User: The target is the IS66 family insertion sequence element accessory protein TnpB from Parabacteroides distasonis.

Target sequence: MFSLNESLVYYLYPRYITAGKGIECLYELIRSQMGADPLNGDVYLFFNKKRDLVKILHWDTDGFILDFQRFDTTV

Starting binder: QKSRNERLAEAIRAALDTSVDIPPPVKVEAGPNGVIAIRVNLDGDRRGSKSRRVIRTIIRTAHRAFDAAQAA

Folding the sequences together gives this model.
Amino acid sequence: MFSLNESLVYYLYPRYITAGKGIECLYELIRSQMGADPLNGDVYLFFNKKRDLVKILHWDTDGFILDFQRFDTTV
Amino acid sequence: QKSRNERLAEAIRAALDTSVDIPPPVKVEAGPNGVIAIRVNLDGDRRGSKSRRVIRTIIRTAHRAFDAAQAA
């Protein structure tokens, strides 16, 4: 089996993003600041300053998927 | 001479090397504009339980690393 395509790269954006950034804004960050092609299927992680939300962007077969992971920062 | 972003990548690499949730080998590189690339071999489990564990571990590690970078 040829397994080179089984690795996955996770890209971390090193600065906090503001709330409300959607797929279009995050796409432009990837292109303009990461020098990457977001259509390559890799995973892009964006963090906010409150640390209660992580946005996870990746390309699927016919579109972007933007996932949200929420954290409880009050406990 | 290491930049803030290279120190951040090294802290992330160190934490991931000790994690039981990340299958070795793990390659962590600091790229242009401070992007941190984390390469993991998932043995074809790109969207399954291994990927979910990897993402969770990366998020925890990143939060700790951002705190450490701010404290410096």
């Amino acid at each position: 089996m040829f397994s080179l395509n089984e690795s996955l790269v996770y890209y971390l954006y090193p600065r906090y993003i503001t709330a409300g950034k959607g797929i279009e804004c995050l796409y432009e960050l990837i292109r303009s600041q990461m020098g990457a092609d977001p259509l390559n299927g890799d995973v892009y992680l964006f963090f906010n300053k409150k640390r209660d939300l992580v946005k996870i962007l990746h390309w699927d077969t016919d579109g972007f998927i933007l996932d949200f992971q929420r954290f409880d920062t009050t406990v | 001479q290491k930049s803030r972003n290279e120190r951040l990548a090294e802290a992330i690499r160190a934490a991931l090397d000790t994690s039981v949730d990340i299958p070795p080998p793990v390659k962590v590189e600091a790229g242009p504009n401070g992007v941190i690339a984390i390469r993991v071999n998932l043995d074809g489990d790109r969207r399954g339980s291994k990927s979910r564990r990897v993402i969770r571990t990366i998020i925890r590690t990143a939060h700790r690393a951002f705190d450490a970078a701010q404290a410096a």

Reply: All structures here are models, and each verdict on whether binding improves, worsens or holds comes from computation, not measurement.

User: The first candidate has L42I and V54I. Binder Leu42 pairs its backbone with target Glu6 and rests on Leu8, while binder Val54 touches target Tyr10. What happens?

Reply: Predicted affinity falls, so the starting design remains the parent. Ile42 keeps leucine's contacts, but Ile54 has no stable partner. The lost Tyr10 contact may matter, though the substitutions aren't separated.

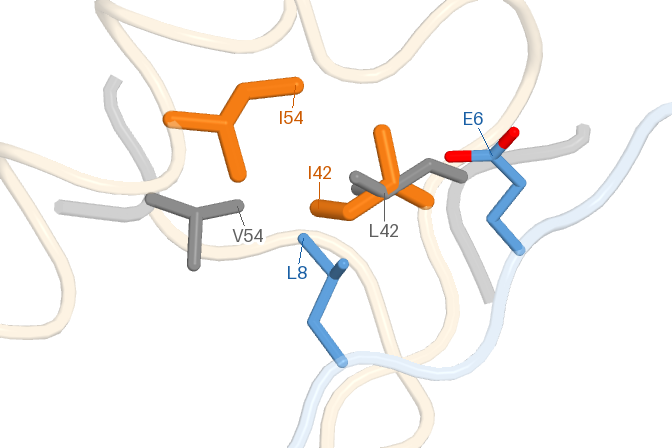
L42I and V54I near Glu6 and Leu8, with old side chains gray, new ones orange and target residues blue. Only one of the repeated predictions is pictured each time, with dashes for its possible hydrogen bonds; the discussion ignores those that don't recur across predictions.

User: What about I55R and Q70D, in the binder's second helix? Ile55 lies against target Tyr10, and Gln70 grazes target Tyr16.

Reply: This candidate is predicted to bind better and becomes the parent. Arg55 retains Tyr10, reaches target Ile56 and forms a salt bridge with target Asp67. Asp70 hydrogen-bonds to Tyr16 and pairs with target Arg51. Complementary charge plausibly helps at either site.

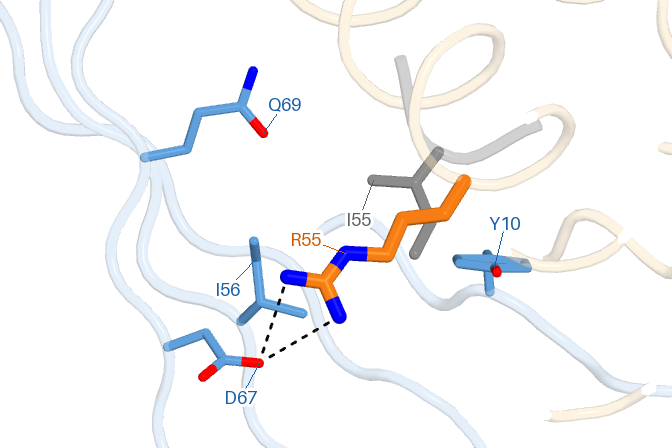
I55R with target Tyr10, Ile56, Asp67 and Gln69.

User: Next come V35P and I58V. Binder Val35 sits against target Tyr11 and Met34, and binder Ile58 against target Tyr10.

Reply: The pair ranks worse. Both new residues keep those partners, but binder Pro32 and Asn33 lose contacts with target Met34 and Gln33. Proline may distort the start of its strand, or the smaller valine may cover Tyr10 less well.

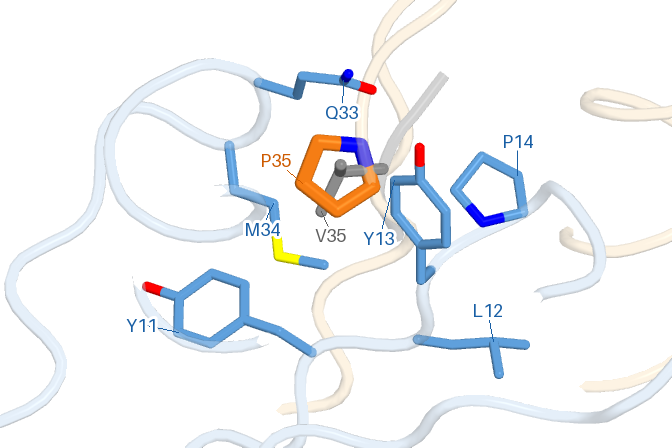
V35P among target Tyr11, Leu12, Gln33 and Met34.

User: And A37V with L42I? On the binder's second strand, Ala37 touches target Tyr11, and Leu42 meets target Glu6 and Leu8.

Reply: Predicted affinity rises, and both substitutions carry forward. Val37 stays on Tyr11, Ile42 adds packing against Glu6, and binder Arg46 gains a salt bridge to Glu6. Beta-branched residues favor strands, so they may steady the pairing with the target.

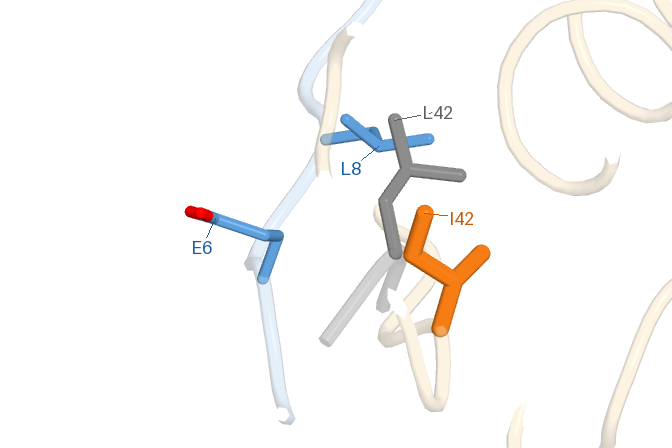
L42I beside target Glu6 and Leu8.

User: How do H63Q and F66L fare? Binder His63 contacts target Phe47, Arg51 and Phe71. Binder Phe66 touches target Leu12, Pro14, Tyr16, Phe47 and Arg51.

Reply: The predicted effect is strongly negative. Gln63 keeps a hydrogen bond to the Arg51 backbone but stops packing on that residue, and Leu66 loses Tyr16. Removing both rings may loosen the fit around Phe47.

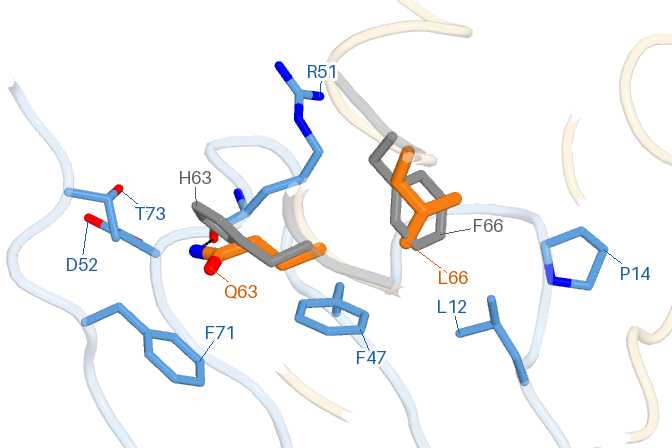
H63Q and F66L with target Leu12, Pro14, Phe47, Arg51 and Phe71.

User: What of I58K and A62L? Binder Ile58 touches target Tyr10, and binder Ala62 nestles against target Leu12 and Phe47.

Reply: This candidate ranks far worse. Its position on the target is too uncertain to read contacts from. Lysine might bring charge into a hydrophobic patch, or leucine might crowd a space suited to alanine.

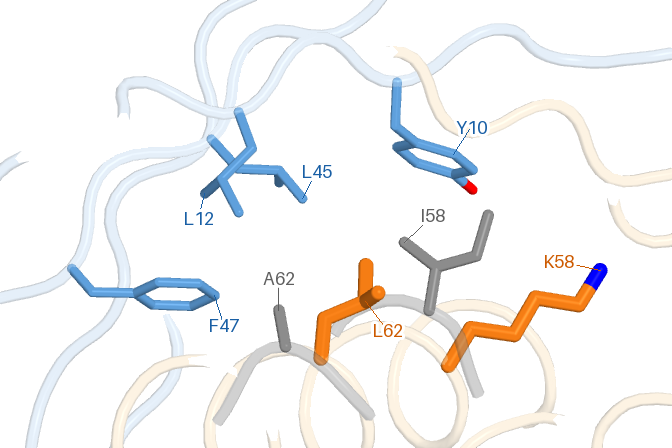
I58K and A62L near target Tyr10, Leu12, Leu45 and Phe47.

User: Consider R39N and R46E. Binder Arg39 lies on target Val9. Binder Arg46, in a loop, bridges to target Glu6, touches Leu8 and hydrogen-bonds to the Ser7 backbone.

Reply: Predicted affinity drops sharply. Asn39 only skims target Ser7 through Val9, and Glu46 holds no lasting contact. Reversing the charge near Glu6 probably turns attraction into repulsion, though shortening residue 39 may also hurt.

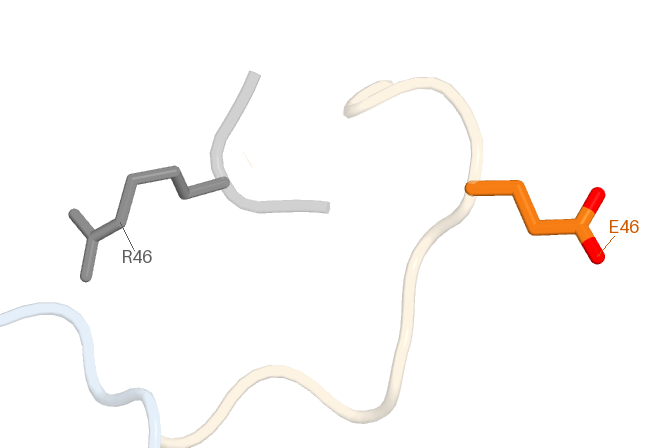
R46E, with no target residue near enough to be drawn.

User: And N5A with I38V? Binder Asn5, in the first helix, touches target Pro14, while binder Ile38 pairs its backbone with target Tyr10.

Reply: The design is predicted to bind more weakly. Val38 preserves the pairing, but Ala5 and nearby binder Leu8 both lose Pro14. Smaller side chains may leave the first helix or the strand less well supported.

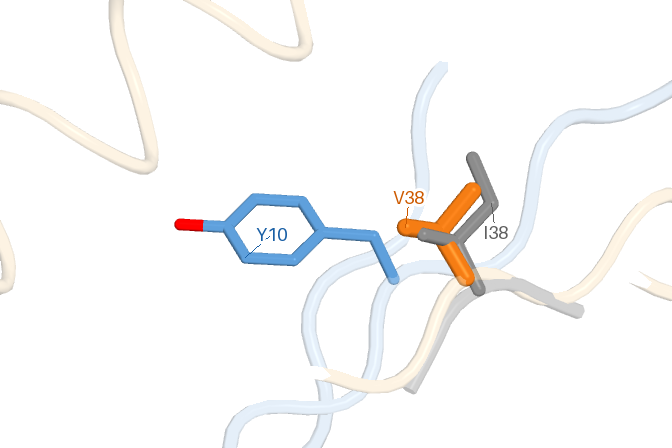
I38V beside target Tyr10.

User: What do D45S and F66Q do? Binder Asp45 sits near the like-charged target Glu6, and Phe66 spans target Leu12, Pro14, Tyr16, Phe47 and Arg51.

Reply: Predicted affinity is about unchanged, and the parent stays. Ser45 merely brushes Glu6, and Gln66 keeps only Phe47 and Arg51. Relief of repulsion may offset lost packing, or neither change may matter much. Either way, a ring at 66 appears dispensable here.

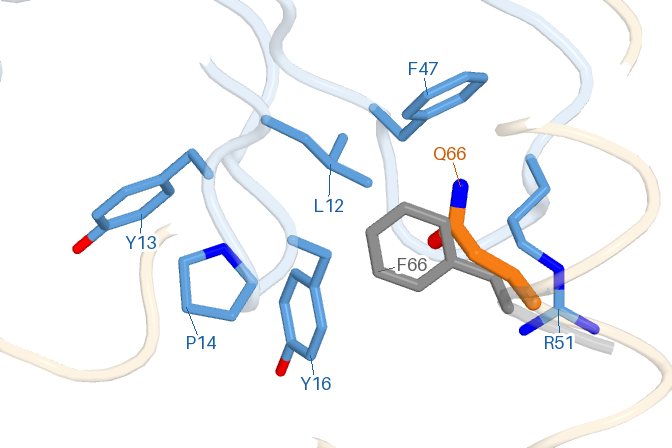
F66Q with target Leu12, Pro14, Tyr16, Phe47 and Arg51.

User: Suppose F66L comes with G44A. Binder Gly44 makes a backbone hydrogen bond with target Leu4, and Phe66 again covers the patch around target Phe47.

Reply: That ranks worse. Ala44 loses the Leu4 bond, perhaps because the loop needs glycine's flexibility. Leu66 again misses Tyr16, but so did Gln66 without a net predicted cost, making that a weak explanation.

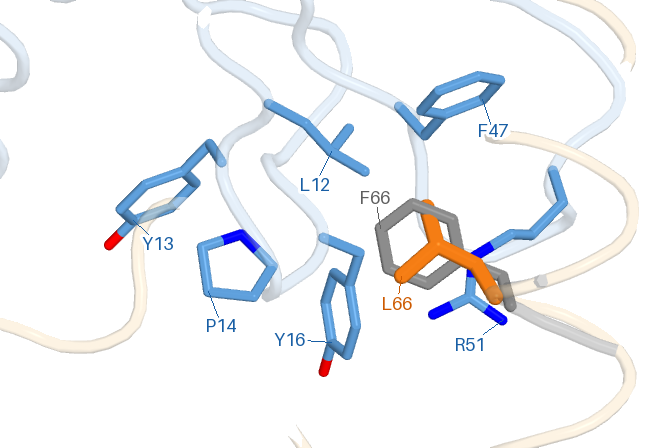
F66L with target Leu12, Pro14, Tyr16, Phe47 and Arg51.

User: How about N5I and I38S? Binder Asn5 rests on target Pro14, and binder Ile38 is backbone-paired with target Tyr10.

Reply: The candidate is predicted to bind much worse. Ile5 still touches Pro14, but Ser38 loses the Tyr10 pairing, and binder Val35 leaves target Tyr11 and Met34. A small polar residue probably supports this strand poorly, whereas valine kept the pairing.

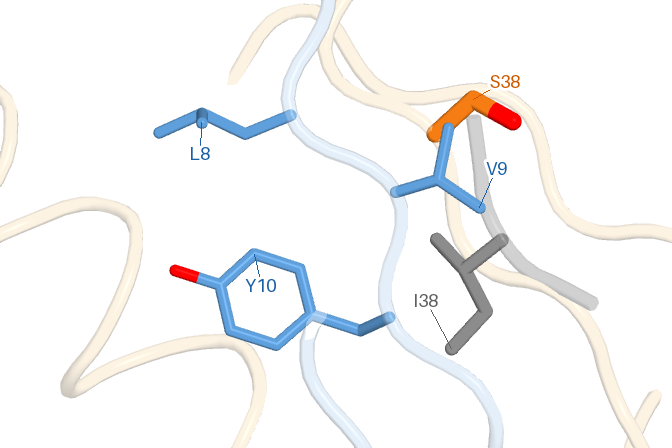
I38S near target Leu8, Val9 and Tyr10.

User: Then R4Y and S51R? Binder Arg4 hydrogen-bonds to the backbone of target Pro14, and binder Ser51 only grazes target Leu8 and Tyr10.

Reply: This one is predicted to bind more tightly and becomes the parent. Tyr4 hydrogen-bonds to target Arg51. The binder's new Arg51 lies on target Leu8 and takes over the Glu6 salt bridge from binder Arg46. Arginine's long chain and charged tip seem suited to that spot, though Tyr4 may contribute too.

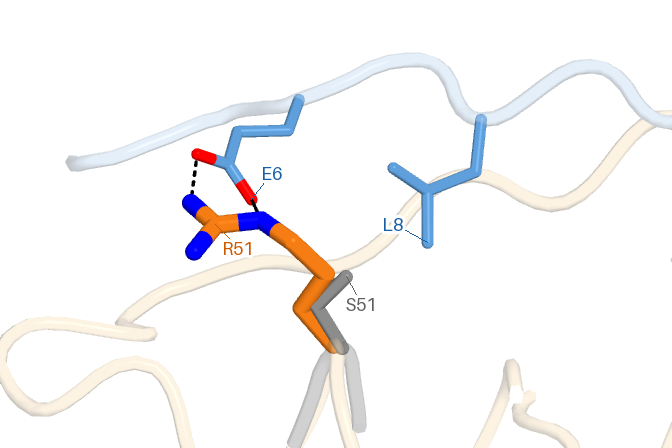
S51R with target Glu6 and Leu8.

User: What about D43N and F66Y? Binder Asp43 hydrogen-bonds to target Ser3, and Phe66 now touches target Leu12, Phe47 and Arg51.

Reply: Predicted affinity falls. Asn43 shifts to target Leu4 and Glu6, binder Gly44 loses its bond to Leu4, and Tyr66 loses Leu12. Since Gln66 also gave up Leu12, the disturbed strand end may be the better explanation.

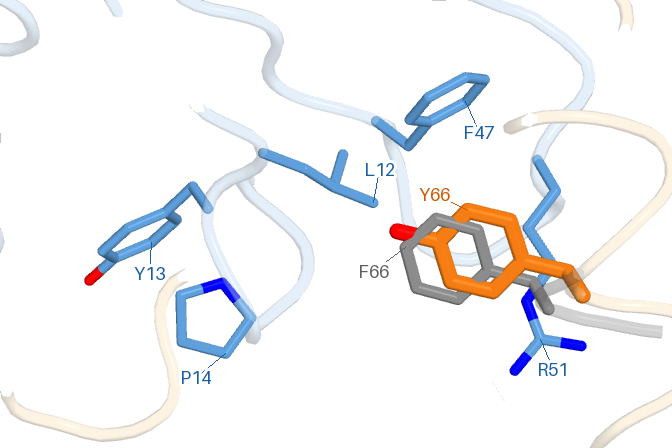
F66Y near target Leu12, Phe47 and Arg51.

User: And V37Y with D70M? Binder Val37 touches target Tyr11, and binder Asp70 forms a salt bridge with target Arg51.

Reply: The predicted effect is negative. Tyr37 adds target Val9 and Met70 settles on target Tyr16, but Arg51 loses both its salt bridge and its bond to binder Tyr4. The new packing apparently fails to replace those polar interactions.

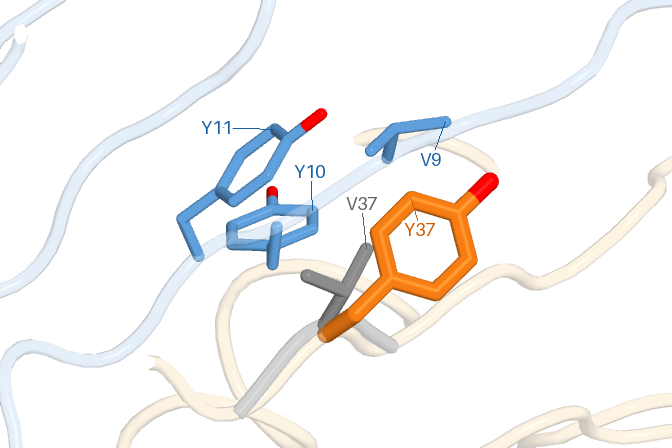
V37Y with target Val9, Tyr10 and Tyr11.

User: What if V35P accompanies H63N? Binder Val35 contacts target Tyr11 and Met34, and binder His63 contacts target Phe47, Arg51 and Phe71.

Reply: It ranks far worse. Pro35 keeps its partners, but binder Pro32 and Asn33 again lose contacts. Asn63 retains Phe47 and the Arg51 backbone bond while losing packing on Arg51 and Phe71. Both histidine replacements accompany large predicted losses, suggesting its ring matters, although neither is tested alone.

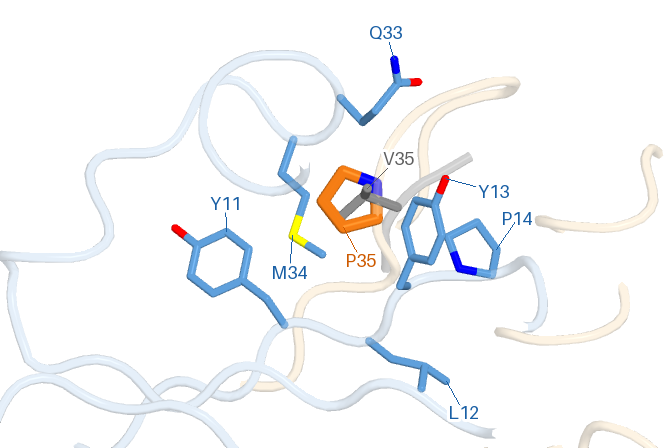
V35P among target Tyr11, Leu12, Gln33 and Met34.

User: How do D45E and I59G compare? Binder Asp45 is near target Glu6, and binder Ile59 fits against target Leu45, Ile56 and Phe71.

Reply: They are predicted to bind worse than the parent. Glu45 has no consistent contact, and Gly59 hardly reaches the target. Glycine probably leaves a hydrophobic gap and weakens the helix.

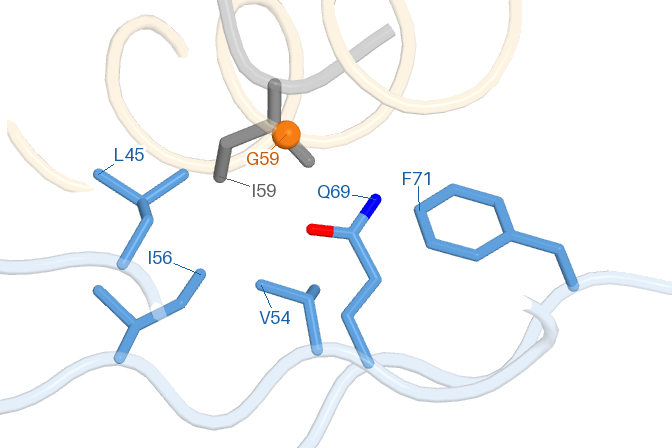
I59G with target Leu45, Val54, Ile56, Gln69 and Phe71.

User: Which design is best overall?

Reply: The one carrying R4Y, A37V, L42I, S51R, I55R and Q70D. It ranks far better than the start, with a confidently predicted interface.

Final binder: QKSYNERLAEAIRAALDTSVDIPPPVKVEAGPNGVIVIRVNIDGDRRGSKRRRVRRTIIRTAHRAFDAADAA

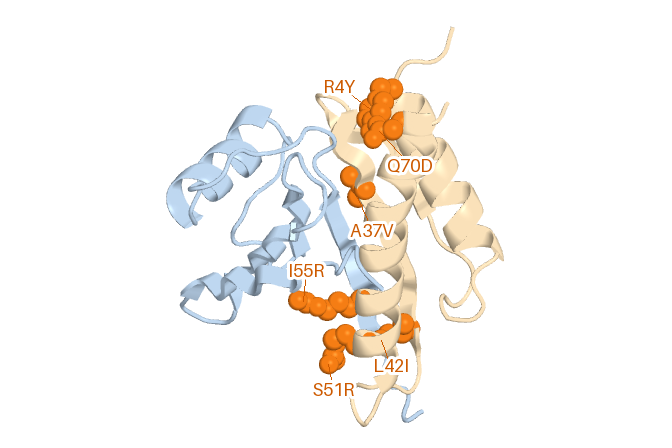
The final complex, with the target pale blue, the binder pale orange and side chains that differ from the start as orange spheres.

User: What does this target want from a binder?

Reply: The predictions favor a strand that pairs binder Ile36, Ile38, Val40 and Ile42 with target Leu12, Tyr10, Leu8 and Glu6. They lean toward branched hydrophobic side chains along it, including valine at 35 and 37, followed by glycine at 44.

On the binder's second helix, they favor Ile58 against target Tyr10, Ile59 against Leu45, Ile56 and Phe71, and a small Ala62 and a His63 beside Phe47. Position 66 looks more tolerant. Around that patch, they favor binder arginines at 51 and 55 facing target Glu6 and Asp67, with binder Asp70 and Tyr4 engaging target Arg51.

They disfavor proline at binder position 35, serine at 38, glutamate at 46, glycine at 59, lysine at 58 together with leucine at 62, and glutamine or asparagine at 63. Because the substitutions come in pairs, each single-position preference remains an inference.